# Nanobody variants against a response regulatory domain

The target is a response regulatory domain-containing protein from unclassified Betaproteobacteria.

Target sequence: MRPAPNVAPLAPGAKRSILCIDDDVPLVRILARKLSLDGYDVRTASDPQTIVAELKKLPSPDLILLDVGLPGISGFDLLHKLRKHPTLSSLPVIMLTGHVTPEDVLHGMTSGADGYVSKPFQFDALAAAIKTVLGME

Starting nanobody, numbered sequentially along the chain: QVQLVESGGGLVQPGGSLRLSCAASGSDRPFDLMGWYRQAPGEQRESVASMTKDGITNYADSVKGRFTISRDNAKNTVALQMNSLKPEDTAVYYCHAVLASGGVVLRYWGQGTQVTVSS

Computed backbone of the complex, before any changes:
Amino acid sequence: MRPAPNVAPLAPGAKRSILCIDDDVPLVRILARKLSLDGYDVRTASDPQTIVAELKKLPSPDLILLDVGLPGISGFDLLHKLRKHPTLSSLPVIMLTGHVTPEDVLHGMTSGADGYVSKPFQFDALAAAIKTVLGME
Amino acid sequence: QVQLVESGGGLVQPGGSLRLSCAASGSDRPFDLMGWYRQAPGEQRESVASMTKDGITNYADSVKGRFTISRDNAKNTVALQMNSLKPEDTAVYYCHAVLASGGVVLRYWGQGTQVTVSS
């Protein structure tokens, strides 16, 4: 398995960082806890103002988990904006969603997503997808 | 353990042709989507062409009429025939493939192959 072209090698002892963008606050809290136990540095954003703030922070995350059903904006619209962004365009993105046809999933992948996990999901399946996208193991 | 191996890059004069190939392994069934991205120095990575396992194609506007994507689903290979090449086509070309299984859909990447169009 090869990583996405812009996943940089880690310095020894460093942790991969994940930004979780999802308006489901209880889910985000559980994900942050479980991913932190798996050894990631995890940041979260559940509203538009926090999303913008977290995306501006340096260093950029190594991977974004992005909910499709954000209030006021589709996660696909946010993905499109990320792919046009001058410095964030190559960040790995896994989409999370519960309400898509197979055609919608393919649309997400042709729009630049690196992965897609349907809700409800098993945490182990998400964790494996993250490792695959980051080229770990 | 999906792996993608590209071939066919190189140096060519403007107006020339190249054929890129990519072999995907790690799945007994056809990948749901296979295709090509490219990235020139200092530019963002862009989709060039893609094809679903059912034969539905998508091309970037800048390559329509000049590039043709094809697949062999039995071998899980994808090719990009690049005709009438221009200096603007100079980039690293990356094979990618998408596989859906068990509620998870993932995109896999090759290491890239350099295409240089120069006189």

All structures and effects described here come from computational prediction, and none was measured.

## 1. V98M + R107W

V98M + R107W greatly reduced predicted binding. In the parent sequence, both CDR3 residues packed against target M109, and binder R107 also hydrogen-bonded to the backbone of target M109, A113 and D114. Tryptophan cannot reproduce arginine's spread of hydrogen bond donors, which may have mattered. The variant had no reliable pose, however, so neither mutation could be singled out.

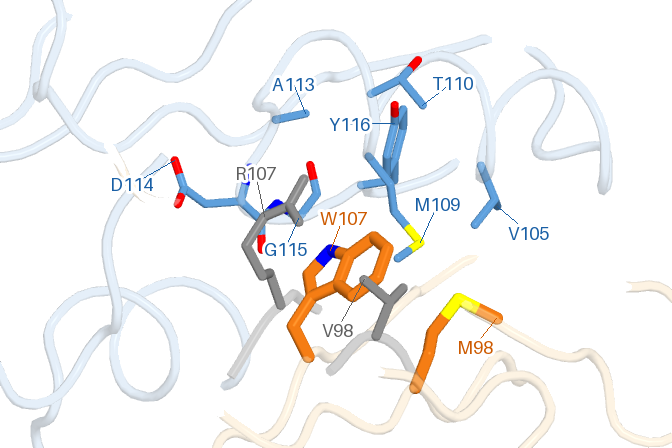
R107W and V98M near target M109, A113 and D114, with old side chains gray, new ones orange and target residues blue. Only one of the repeated predictions is pictured each time, with dashes for its possible hydrogen bonds; the text goes by what most predictions agree on, which may be fewer bonds.

## 2. L106P + Y108W

With L106P + Y108W, the nanobody was expected to be a much weaker binder. Binder L106 had rested on A129 and T132 of a target helix, and binder Y108 on T132. No dependable complex emerged. Proline restricts the backbone and may have distorted CDR3 between the hydrogen-bonding positions 105 and 107.

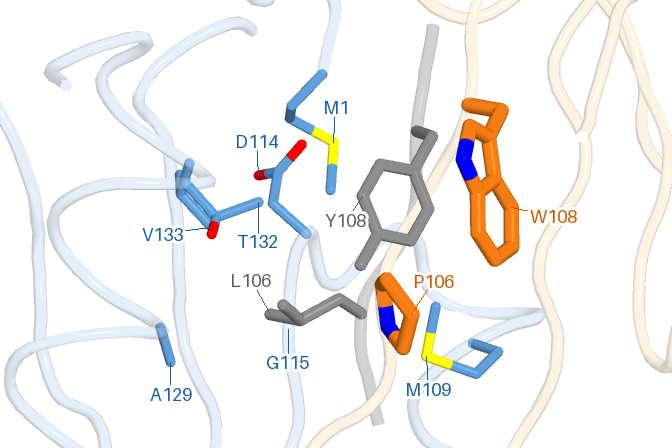
L106P and Y108W beside target A129, T132 and V133.

## 3. L106K + Y108G

Predicted binding fell sharply with L106K + Y108G, and the pose was again uncertain. Lysine brought a charge to the position that had packed on target A129 and T132, while glycine removed the ring next to T132. Either could plausibly have loosened CDR3 from this helix.

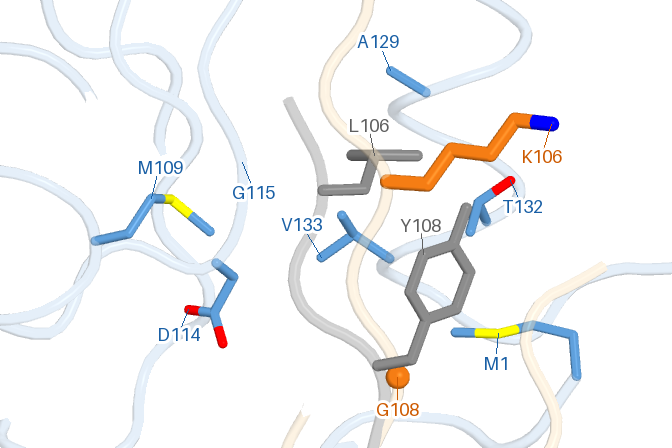
L106K and Y108G laid onto the parent's pose, near target A129 and T132.

## 4. T52L + V105I

T52L + V105I left predicted binding essentially unchanged. In CDR2, L52 kept threonine's contact with target L106 and added P102 and E103. Binder I105 retained a backbone hydrogen bond and packing with target Y116, but traded target V105 and M109 for V100 and T101. The pose shifted, and the framework's R45 and Y94 left target P5. Gains and losses seem to have balanced, and the parent sequence stayed.

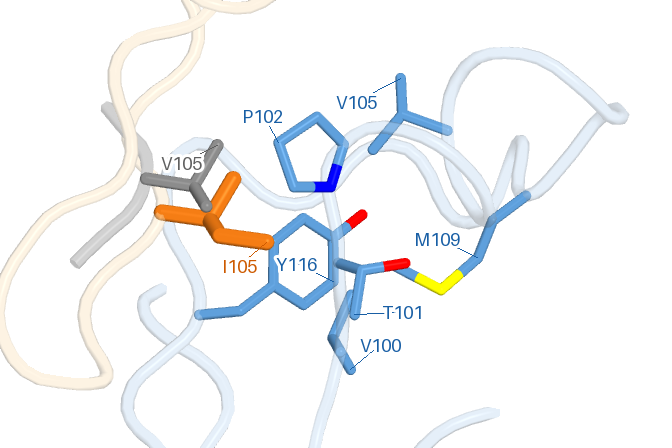
V105I among target V100, T101, V105, M109 and Y116.

## 5. L33I + V104W + L106I

A much weaker binder was expected from L33I + V104W + L106I. In the parent sequence, binder L33 in CDR1 contacted target L106 and T110, binder V104 lay on target V117, and binder L106 on target A129 and T132. The variant could not be placed with confidence. All three replacements were hydrophobic, so shape, perhaps tryptophan's bulk, was a likelier problem than polarity.

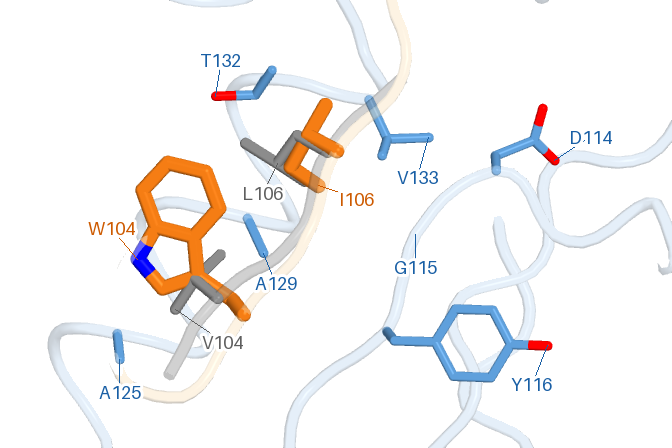
L106I and V104W near target A125, A129 and T132.

## 6. V105Q + R107Q

V105Q + R107Q strongly reduced predicted binding and gave no trustworthy pose. Binder V105 had nestled against target V105, M109 and Y116, a largely nonpolar patch that probably suits an amide poorly. Glutamine at binder position 107 is also shorter than arginine and may not have reached the backbone of target M109 and A113.

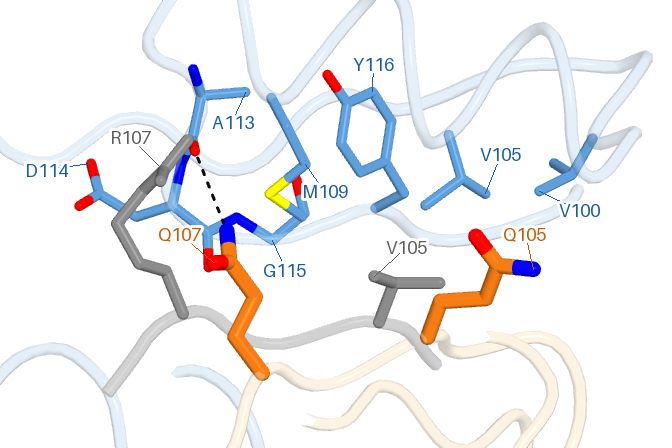
R107Q and V105Q with target M109, A113, D114 and Y116.

## 7. G103M + L106R

The G103M + L106R variant was expected to bind far more weakly. Binder G103 had hydrogen-bonded through its backbone to S118 on a target strand. Methionine might have crowded that pairing, and arginine, like lysine earlier, placed a charge at the position facing target A129 and T132. Without a reliable structure, both explanations remained tentative.

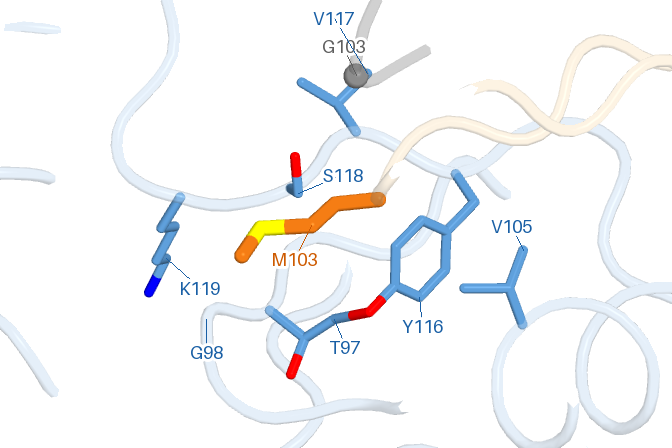
G103M laid onto the parent's pose, near target V117, S118 and K119.

## 8. V105N + Y108F

Predicted binding dropped steeply with V105N + Y108F, which also lacked a credible pose. Phenylalanine removed only the hydroxyl from the ring that had packed on target T132. Asparagine was the larger chemical change, suggesting again that the patch formed by target V105, M109 and Y116 disfavors an amide.

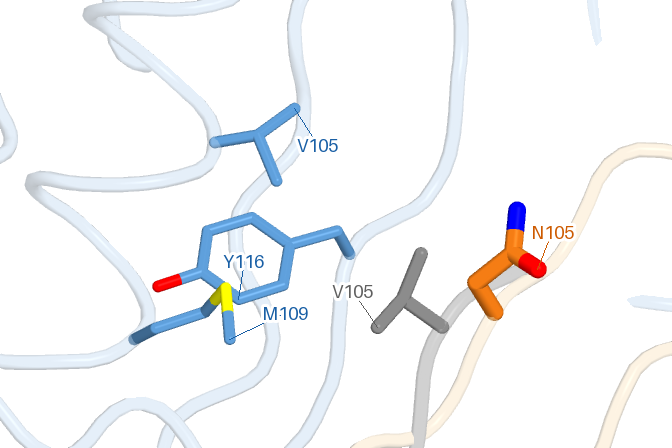
V105N facing target V105, M109 and Y116.

## 9. V98Y + G103S

V98Y + G103S greatly improved predicted binding. Binder Y98 packed on target M109, as valine had, and added hydrogen bonds to the backbone of M109 and A113. Binder S103 kept the backbone pairing with target S118 but lost glycine's other hydrogen bond to it. Binder R107 moved from target M109 to the G112 backbone, nearing the like-charged R83, while binder L33 gained contact with target M109 and binder V105 lost it. Tyrosine's new bonds may have helped, although neither mutation was tested alone. This variant became the parent sequence.

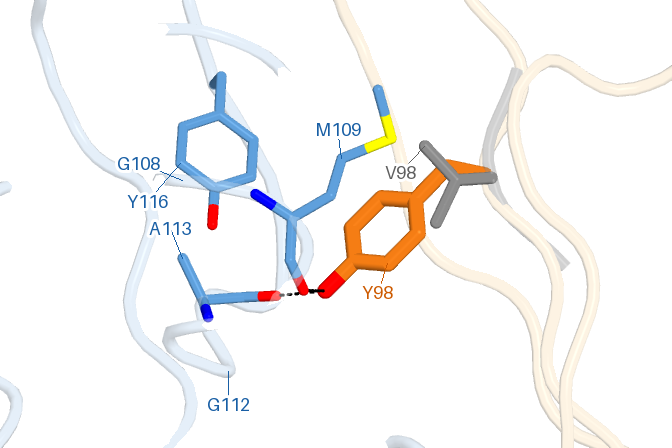
V98Y beside target M109, G112 and A113.

## 10. S103V + L106T + R107G

S103V + L106T + R107G was expected to be a far weaker binder, and no convincing pose was found. Glycine removed the side chain with which binder R107 had bonded to the target G112 backbone and formed a salt bridge with D114. Threonine offered less nonpolar surface to target A129 and T132, and valine altered the residue paired with target S118. Any of these could have contributed.

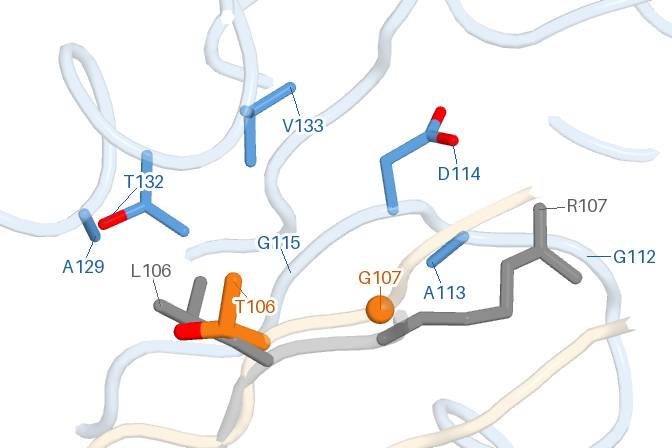
R107G and L106T near target G112, D114, A129 and T132.

## 11. D32G + Y98W + Y108E

Predicted binding was much reduced by D32G + Y98W + Y108E. Binder G32 lost aspartate's contact with target M109. Binder W98 spread across target M109, A113, D114 and G115 but made neither of tyrosine's hydrogen bonds, and binder E108 left target T132 for a salt bridge with R2. The pose shifted, and binder V105 stopped packing on target Y116. The new contacts apparently could not offset this disturbance.

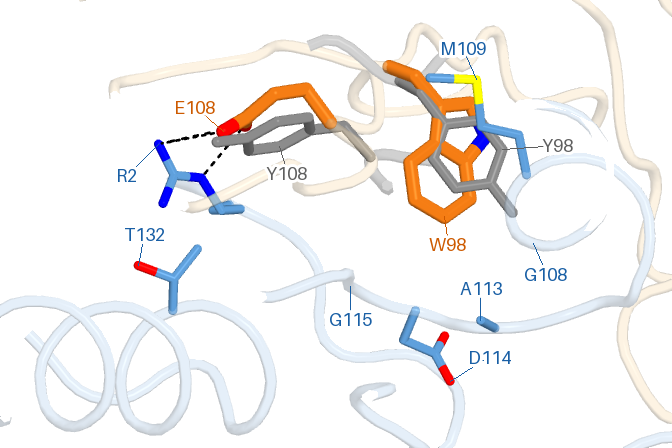
Y98W and Y108E with target R2, M109, D114 and T132.

## 12. V104T + Y108S

V104T + Y108S reduced predicted binding. Binder T104 still lay on target V117, but with a hydroxyl in place of a methyl group, probably a poorer match for a nonpolar neighbor. Binder S108 lost the contact with target T132 and made no other consistent one. The two effects could not be separated.

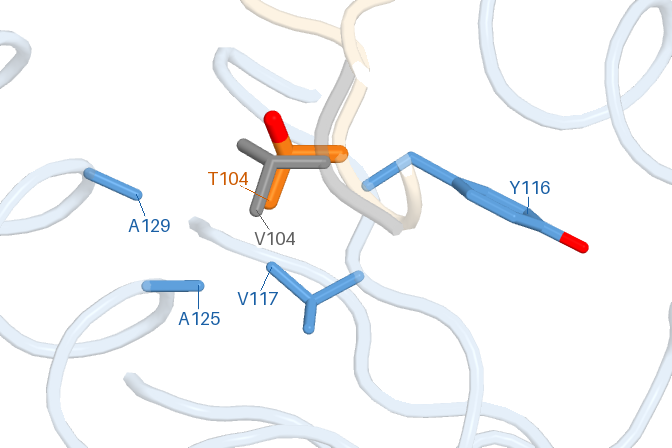
V104T next to target V117 and A125.

## 13. D32A + S103T + Y108H

A stronger binder was expected from D32A + S103T + Y108H. Binder A32 kept the contact with target M109 without placing a charge beside it. Binder T103 preserved the backbone hydrogen bond with target S118 and added packing there, plausibly through its extra methyl group. Binder H108 only grazed target T132, so close packing at that position seemed dispensable. All three mutations entered the parent sequence.

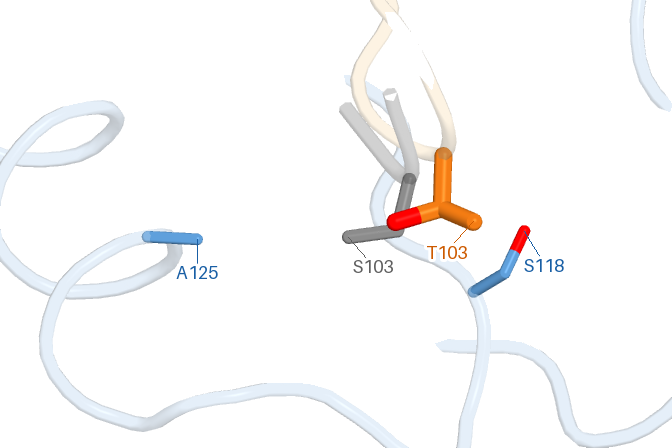
S103T with target S118 and A125.

## 14. L33I + V105T

With L33I + V105T, predicted binding was reduced. Binder I33 contacted target M109 as leucine had. Binder T105 kept its backbone bond and packing with target Y116 and also reached M109, while binder V104 gained target A125. However, binder T103 stopped packing on target S118, and the framework lost contacts with target S89 and P5. Those losses, or a hydroxyl in a nonpolar patch, may explain the decline.

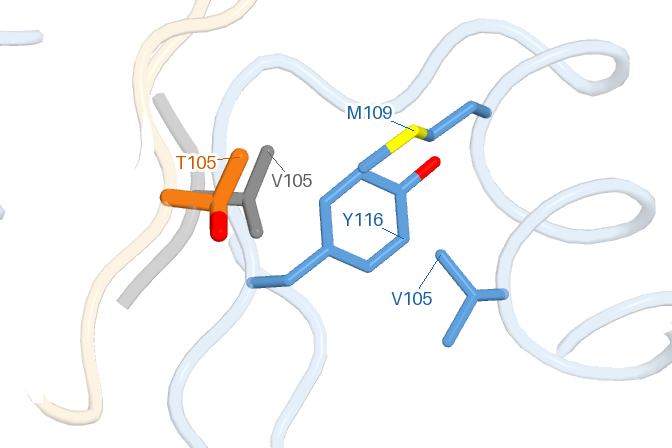
V105T against target V105, M109 and Y116.

## 15. T52S + Y98S

T52S + Y98S improved predicted binding. Binder S52 packed on target L106, which threonine had been only brushing. Binder S98 gave up tyrosine's hydrogen bond to target A113 and most of its contact with M109. Binder V105 regained target V105 and M109, and binder R107 returned to the M109 backbone, leaving R83 and G112 and losing its salt bridge with D114. The small serine may have made room for these neighbors. Both mutations were carried forward.

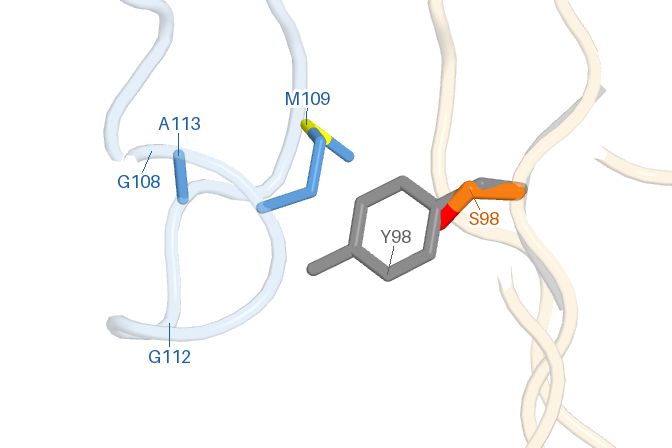
Y98S near target M109, G112 and A113.

## 16. L33I + V104A

The L33I + V104A variant was expected to be a much weaker binder. Binder I33 kept target M109 and added target L106. Binder A104, however, scarcely reached target Y116 and V117, where valine had packed on V117, and binder T103 lost its packing on target S118. L33I had accompanied a smaller decline earlier, which suggested, without proving, that shortening V104 was costly.

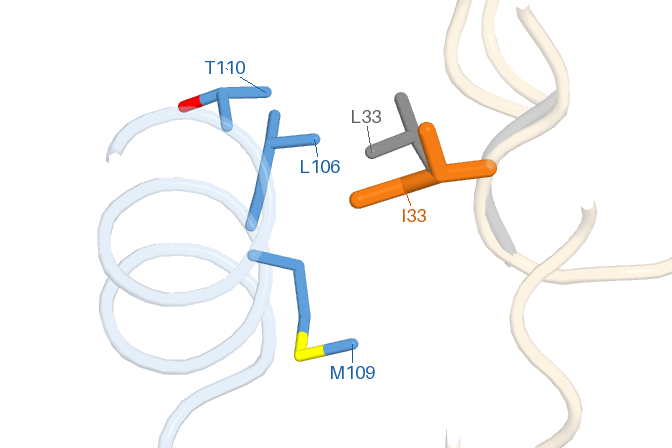
L33I beside target L106, M109 and T110.

## What the predictions favor for this target

Variant 15 was the best overall. It differed from the start by D32A + T52S + V98S + G103T + Y108H, had a confidently modelled interface, and was expected to be a much stronger binder.

Final sequence: QVQLVESGGGLVQPGGSLRLSCAASGSDRPFALMGWYRQAPGEQRESVASMSKDGITNYADSVKGRFTISRDNAKNTVALQMNSLKPEDTAVYYCHASLASGTVVLRHWGQGTQVTVSS

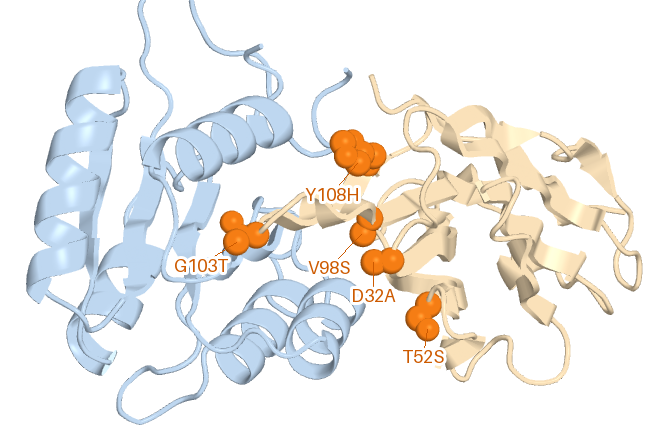
The final complex, with the target pale blue, the binder pale orange and side chains that differ from the start as orange spheres.

The predictions favor a CDR3 that runs along the target's strand, with binder positions 103, 105 and 107 making backbone hydrogen bonds to target S118, Y116 and D114. Serine or threonine suited position 103, and moderately sized hydrophobic residues suited the next three: valine at 104 against target V117, valine or perhaps isoleucine at 105 by target V105, M109 and Y116, and leucine at 106 against target A129 and T132. Arginine was favored at 107, where it bonded to the target backbone around M109 and A113.

Around this core, binder L33 covered target M109, binder S52 met target L106, and the framework contacted target R2, A4, P5, H85 and S89. Tyrosine and serine at binder position 98, alanine at 32 and histidine at 108 all appeared in variants with improved predicted binding.

The predictions argue against polar residues at binder positions 104 and 105, against much larger or smaller ones at 104, and against replacing binder L106 or R107. Every variant combined mutations, so these preferences are inferences from the pattern across variants.